The target is an HTH hxlR-type domain-containing protein from bacteria.

Target sequence: MAAPTPERGARGDQLRRRCRKLAILKQLVVGTHRFGELRRALPGITQRMLTRQLRELEADGLVTRTVYREVPPRVEYALTDVGHSLDSITEELDKWGRWYRETVRPEGPSGPRPPA

Starting binder sequence: MSPRNRRAVAEIDALIEMIRAALANGDADLAEELIDQVEDMVYVLEPEGDPELPALVDRFFDDMQALKKALERLRQ

Folding the sequences together gives this model.
């Protein structure tokens, strides 16, 4: 019995995580967000996944967390300066992904044009 | 488990019970506010070197999912 091919499953999970990181970064471009605000802005994301993604983005130095010590406590997320340096890149990647989905996926229109 | 994590876990448990009470009372605004607070606090729990914490955090994620579904139903 051959072992399962973890690369295929791992690649799918990695792509999903990269798409969600891009979406998180785009949300934070416009300002600070609380966790629940991010979750509601990202359809289908679970609390477990958003927690993991934010921790990874924090570890990468792209996102910072601020804890306001009041009653009740409040936590907000924002882009760091390094995170903001990616604003145009994340926008261009989003545009490319939209072009790819609309152009490369089989649709209905005749004959796709190959890129030059 | 460290005393700091133990206090945080107890605090989260208490807030979850307050969310349940708010939902039972039909107070969707209070329930949503408390859900946001718990979400902030669960992220702050540091799992480093505490073997009990991953299972507790998984339980909190499951409880919170059910509470959010109940809130969604209340607000229809």

All structures and binding effects described here are predicted by computation, and none has been measured in the laboratory.

The first trial puts isoleucine in place of Tyr43, on the binder's second helix, and leucine in place of Met64, on its third. The predicted effect is strongly positive, and this variant becomes the parent sequence, the best so far, on which further mutations are made and judged. Tyr43 lies against the target's Thr51, Arg55, Arg65 and Tyr77 and hydrogen bonds to its Glu58. The shorter isoleucine keeps Arg65 and meets the target's nonpolar Phe35 and Val75. Where Met64 only grazes target Gln47, leucine rests against it and adds a backbone hydrogen bond. Elsewhere, binder Asp40, Val44 and Asp58 gain contacts with target Arg74, Val67 and Arg48, respectively. Both helices seem to seat more closely, though neither mutation can be credited alone.

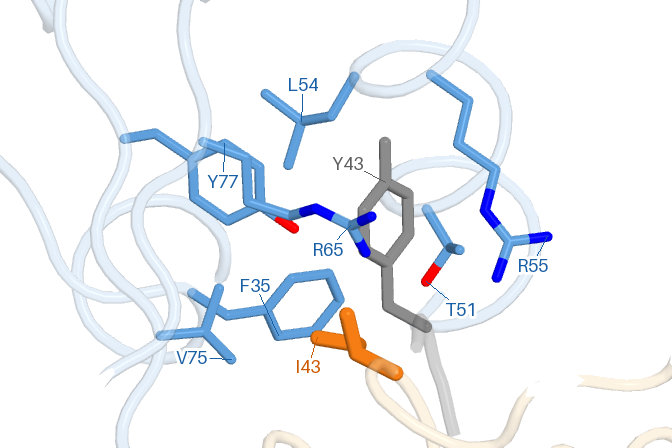
Isoleucine (orange) in place of the binder's Tyr43 (gray), with the target residues in blue, including Phe35, Arg65, Val75 and Tyr77. Each close-up shows one of several predicted models, with close polar atoms joined by dashes; the text follows the consensus of the predictions, so the two can differ.

Glycine in place of Asp36, on the binder's second helix, has a strongly negative predicted effect. In the parent sequence the aspartate forms salt bridges with the target's Arg39 and Arg40, whereas the variant cannot be placed reliably on the target. Glycine removes the charge that complements these arginines and also tends to destabilize a helix, so either loss could be responsible. Asp36 stays.

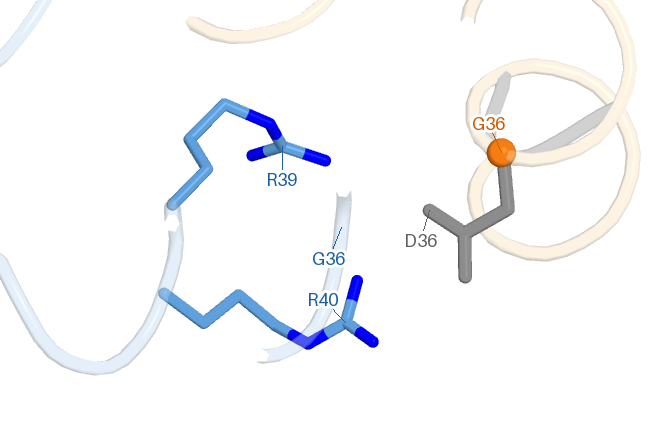
Glycine in place of binder Asp36, overlaid on the pose of the parent sequence beside target Gly36, Arg39 and Arg40.

With asparagine in place of Gln65, on the binder's third helix, the predicted effect is also large and negative. The glutamine leans on target Thr46, and with asparagine no dependable arrangement of the complex emerges. The amide is preserved on a side chain one carbon shorter, which may cost reach, and asparagine is less comfortable in a helix. Still, so modest a contact hardly explains so large a drop. The mutation is set aside.

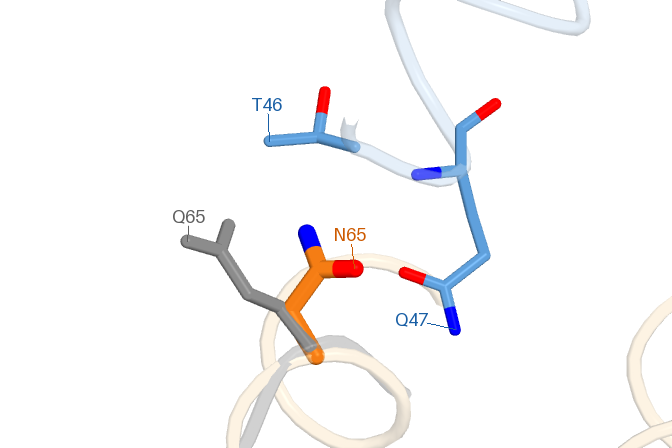
Asparagine in place of binder Gln65, overlaid on the pose of the parent sequence near target Thr46 and Gln47.

The next trial puts leucine in place of Asp40, on the binder's second helix, and the predicted effect is strongly negative. The aspartate pairs with target Arg34, lies against target Arg74 and Val75, and hydrogen bonds to the backbone of that valine. With leucine, the binding mode becomes uncertain. A hydrocarbon side chain can satisfy neither the arginine's charge nor the backbone's polar group, which probably accounts for the loss. The parent sequence is unchanged.

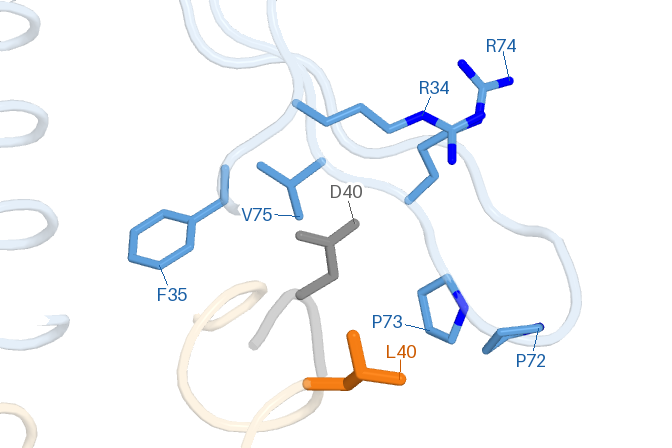
Leucine in place of binder Asp40, among target Arg34, Phe35 and the stretch from Pro72 to Val75.

Asparagine in place of the same Asp40 likewise gives a large negative predicted effect, leaving the binder without a well-defined position. Asparagine has nearly the shape of aspartate and could in principle still hydrogen bond to the backbone of target Val75, but it cannot form the salt bridge with target Arg34. This suggests that the charge itself matters here, and the aspartate is kept.

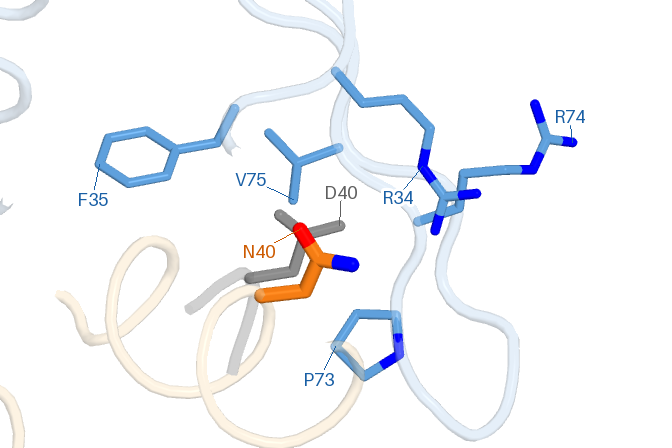
Asparagine in place of binder Asp40, with target Arg34, Phe35, Pro73, Arg74 and Val75.

Glycine in place of Glu39 is then combined with tyrosine in place of Asp40, both on the binder's second helix. The predicted effect is strongly negative, and neither is retained. In the parent sequence Glu39 touches target Phe35, forms a salt bridge with target Arg39 and hydrogen bonds to target Gln47. The variant yields no trustworthy complex. Given the other results at position 40, losing that aspartate could be enough, so the glycine's share is unknown.

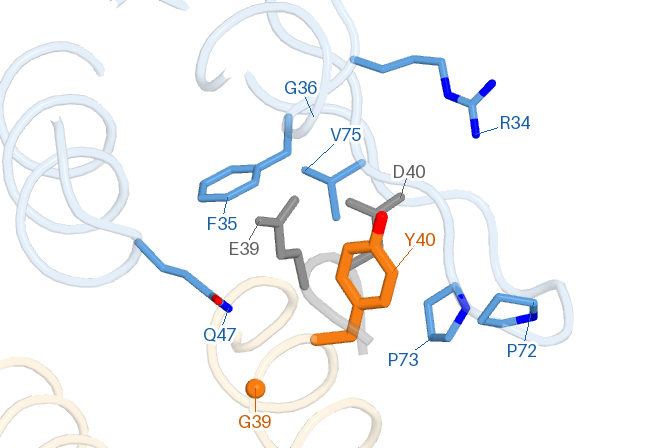
Glycine in place of binder Glu39 and tyrosine in place of binder Asp40, near target Arg34, Phe35, Gln47 and Val75.

On the same helix, aspartate in place of Ile35 together with tyrosine in place of Glu39 has a strongly negative predicted effect. Ile35 only brushes target Arg39, while Glu39 pairs with it, and after the change the binder's placement is unresolved. A charge at position 35 might disturb the binder's own hydrophobic packing, or the tyrosine ring might crowd target Phe35 and Gln47. The trial cannot separate these possibilities, and both mutations are dropped.

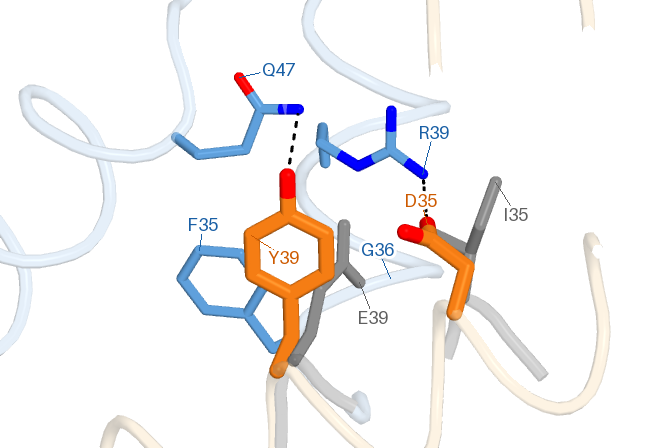
Aspartate in place of binder Ile35 and tyrosine in place of binder Glu39, with target Phe35, Gly36, Arg39 and Gln47.

For alanine in place of Leu56, on the binder's third helix, the predicted effect is positive, and the mutation joins the parent sequence. Neither side chain makes a persistent contact with the target. Farther along the helix, binder Lys68 gains a hydrogen bond to the backbone of target Ile45. A small, helix-favoring residue may let the helix settle a little differently, but the contacts offer no direct explanation.

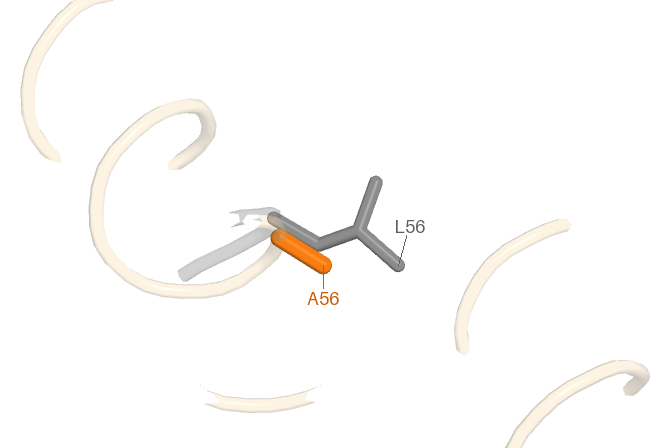
Alanine in place of binder Leu56, with no target residue near enough to be drawn.

Leucine in place of Val44, on the binder's second helix, produces a strongly negative predicted effect. Valine sits against the target's Val67 and Pro73. Leucine keeps those neighbors and also reaches target Val75, while binder Ile43 picks up target Tyr77. The losses appear elsewhere: binder Glu39 and Leu64 no longer nestle against target Gln47, binder Gln65 leaves target Thr46, and binder Lys68 comes close to the like charge of target Arg39. The extra bulk plausibly levers the binder out of its fit, so valine stays.

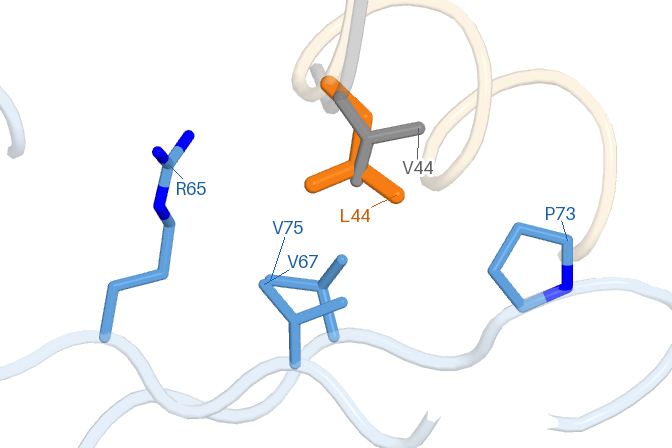
Leucine in place of binder Val44, facing target Arg65, Val67, Pro73 and Val75.

The predicted effect of serine in place of Phe61, on the binder's third helix, is large and negative. The phenyl ring covers target Gln47, Arg48 and Thr51, whereas serine scarcely reaches Gln47. Binder Glu39 and Leu64 also lose their hydrogen bonds to that glutamine, and the charge of binder Lys68 again approaches target Arg39. A large nonpolar side chain here appears to steady the surrounding interface, and the phenylalanine is retained.

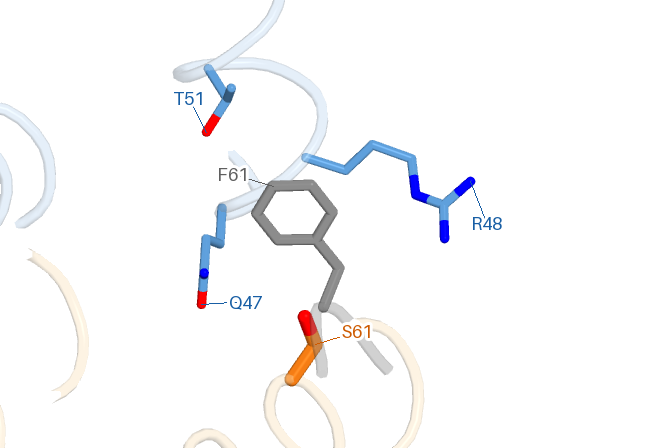
Serine in place of binder Phe61, opposite target Gln47, Arg48 and Thr51.

Threonine in place of Lys68, on the binder's third helix, has a positive predicted effect and is carried into the parent sequence. The lysine hydrogen bonds to the backbone of target Ile45 but also lies along target Arg39. Threonine trades these contacts for a hydrogen bond to target Gln47, although binder Leu64 loses its backbone hydrogen bond to that residue. The gain may come from the new bond, from taking a positive charge away from an arginine-rich surface, or from both.

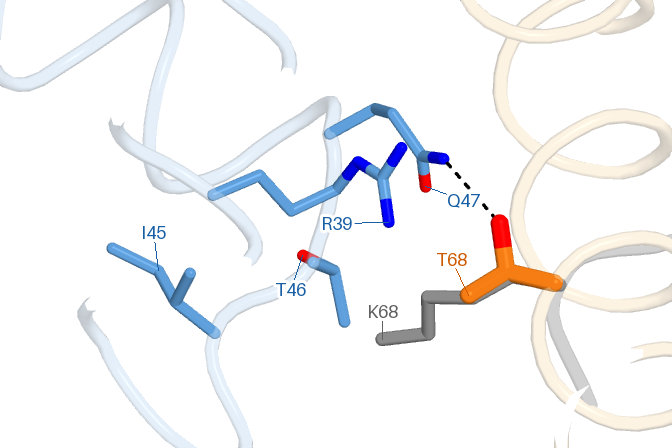
Threonine in place of binder Lys68, with target Arg39, Ile45, Thr46 and Gln47.

With leucine in place of the binder's Phe61, the predicted effect is neutral, and the parent sequence stands. Leucine gives up the ring's contact with target Thr51 but still covers target Gln47 and Arg48, and binder Gln65 gains a backbone hydrogen bond to Gln47. Set beside the serine result, this suggests that the position needs hydrophobic bulk more than it needs an aromatic ring.

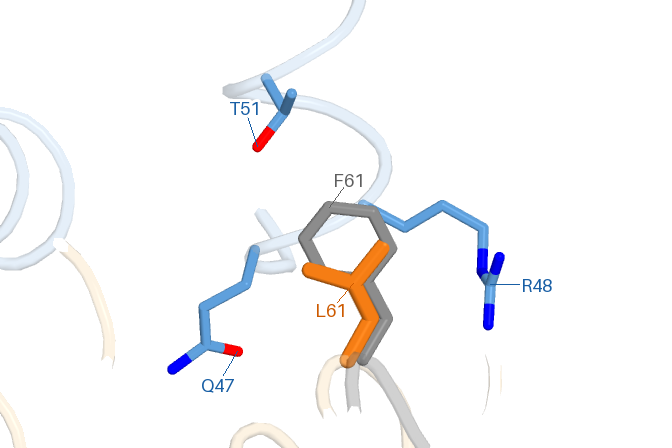
Leucine in place of binder Phe61, beside target Gln47, Arg48 and Thr51.

Tyrosine in place of the binder's Phe61 also has an essentially neutral predicted effect. Its ring lies over target Gln47, Arg48 and Thr51 as the phenylalanine does, and it adds a hydrogen bond to Thr51. That bond may only repay the cost of taking a hydroxyl group out of water. Phenylalanine remains.

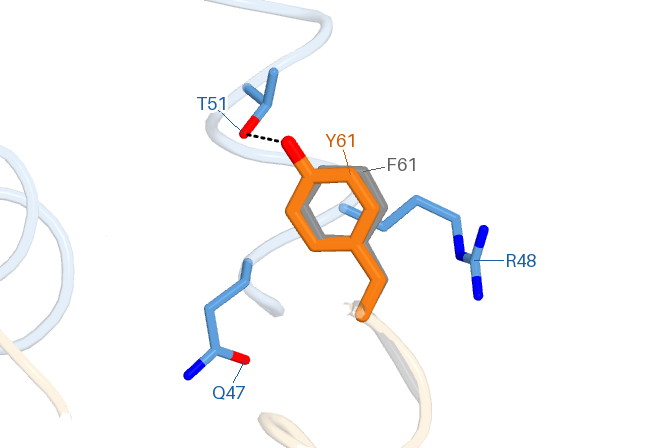
Tyrosine in place of binder Phe61, with target Gln47, Arg48 and Thr51.

One position along, tyrosine in place of the binder's Asp62 leaves the prediction about the same and is not adopted. The aspartate's salt bridge with target Arg48 gives way to a glancing contact. Binder Asp58 also pairs with that arginine, which may be why the charge at position 62 can be spared.

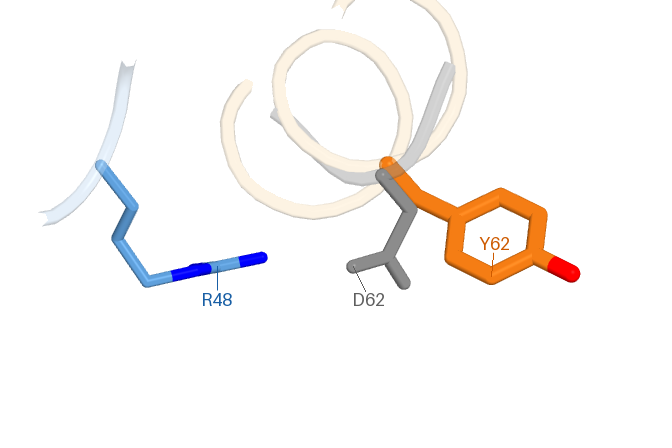
Tyrosine in place of binder Asp62, next to target Arg48.

The predicted effect is neutral for glutamine in place of Glu32, on the binder's second helix. Glutamine still rests against target Arg40 but loses the glutamate's salt bridge to it. Since binder Asp36 engages the same arginine, this bridge is probably a secondary one. The parent sequence keeps its glutamate.

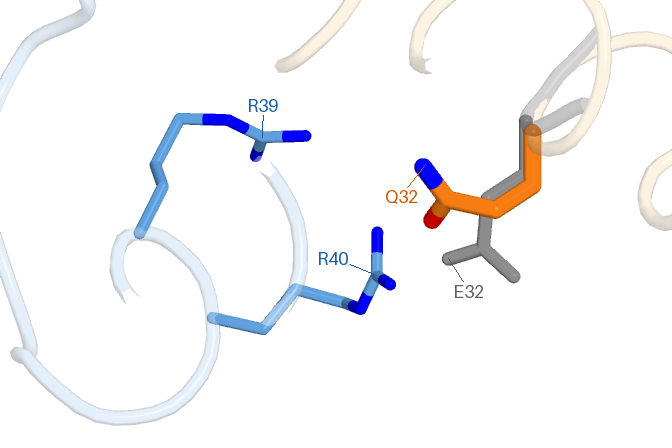
Glutamine in place of binder Glu32, near target Arg39 and Arg40.

Threonine in place of the binder's Glu39 has no appreciable predicted effect and is not carried forward. It stays in contact with target Phe35 and Gln47 while giving up the hydrogen bond to Gln47 and the salt bridge to target Arg39. Binder Asp36 also loses its bridge to Arg39, and binder Ile43 parts from target Arg65. Pairing with Arg39 thus looks dispensable in this setting. What may count at position 39 is a moderately sized side chain against Phe35 and Gln47, although glycine and tyrosine, tried only alongside other mutations, cannot confirm this.

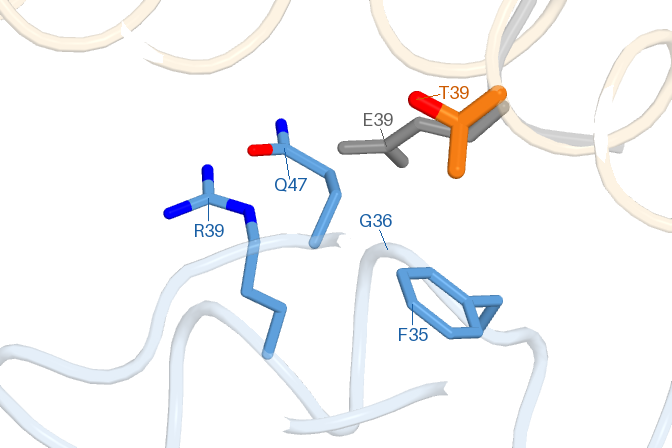
Threonine in place of binder Glu39, among target Phe35, Gly36, Arg39 and Gln47.

Aspartate in place of the binder's Glu32 is neutral in its predicted effect, so the parent sequence is unchanged. The shorter acid keeps the salt bridge with target Arg40 but no longer lies along its side chain. This complements the glutamine result: apparently either the charge pairing or the close packing can go at little cost.

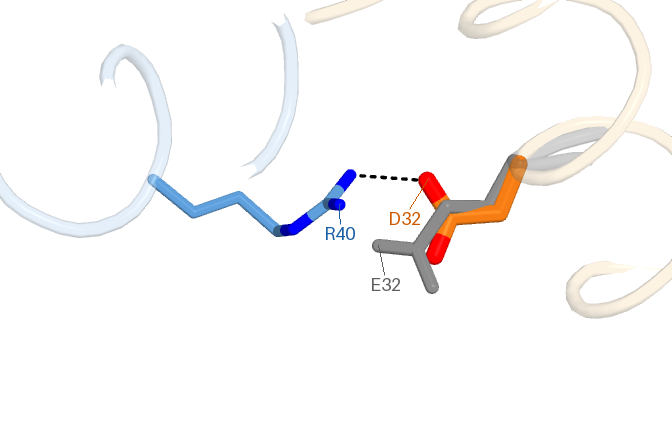
Aspartate in place of binder Glu32, beside target Arg40.

With arginine in place of Gln37, on the binder's second helix, the predicted effect is again neutral, and glutamine stays. Both side chains lean against Pro72 in a loop of the target. The contact probably relies on the aliphatic stretch they share, which would explain why a positive charge is tolerated here despite the target's many arginines.

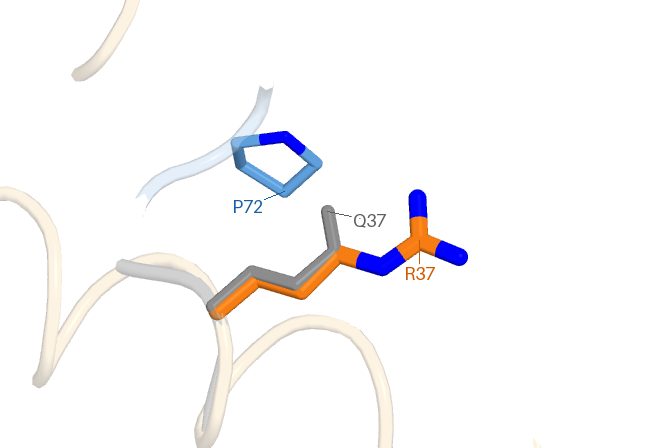
Arginine in place of binder Gln37, next to target Pro72.

The best design overall carries isoleucine in place of Tyr43, alanine in place of Leu56, leucine in place of Met64 and threonine in place of Lys68. Relative to the starting binder, their combined predicted effect is strongly positive, and the interface is modelled with confidence.

Final binder sequence: MSPRNRRAVAEIDALIEMIRAALANGDADLAEELIDQVEDMVIVLEPEGDPELPAAVDRFFDDLQALTKALERLRQ

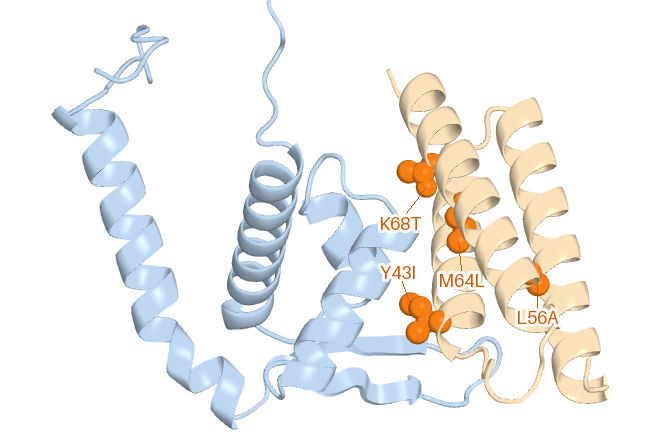
The whole final complex, with the target in pale blue, the binder in pale orange and the side chains that differ from the start as orange spheres.

Against this target, the predictions favor a binder that combines well-placed acids with closely fitted nonpolar side chains. On the second helix, the key acids are Asp40, which meets target Arg34 and the backbone of target Val75, and Asp36, which faces target Arg39 and Arg40. The case for charge is clearest at position 40, where even asparagine fares badly. Next to them, the predictions favor compact, branched residues, Ile43 and Val44, against the target's Phe35, Val67, Pro73 and Val75.

On the third helix, they favor phenylalanine, tyrosine or leucine at position 61 over target Gln47 and Arg48, glutamine at 65 against target Thr46, and the small, uncharged threonine at 68 near target Gln47. Binder Leu64 is supported only jointly with Ile43, and Ala56 seems to help indirectly. Binder positions 32, 37, 39 and 62 are more forgiving, each accepting a change of charge. The things to avoid, by these predictions, are removing the aspartate at 36 or 40, enlarging Val44 to leucine, shortening Gln65, and leaving a small polar side chain at 61.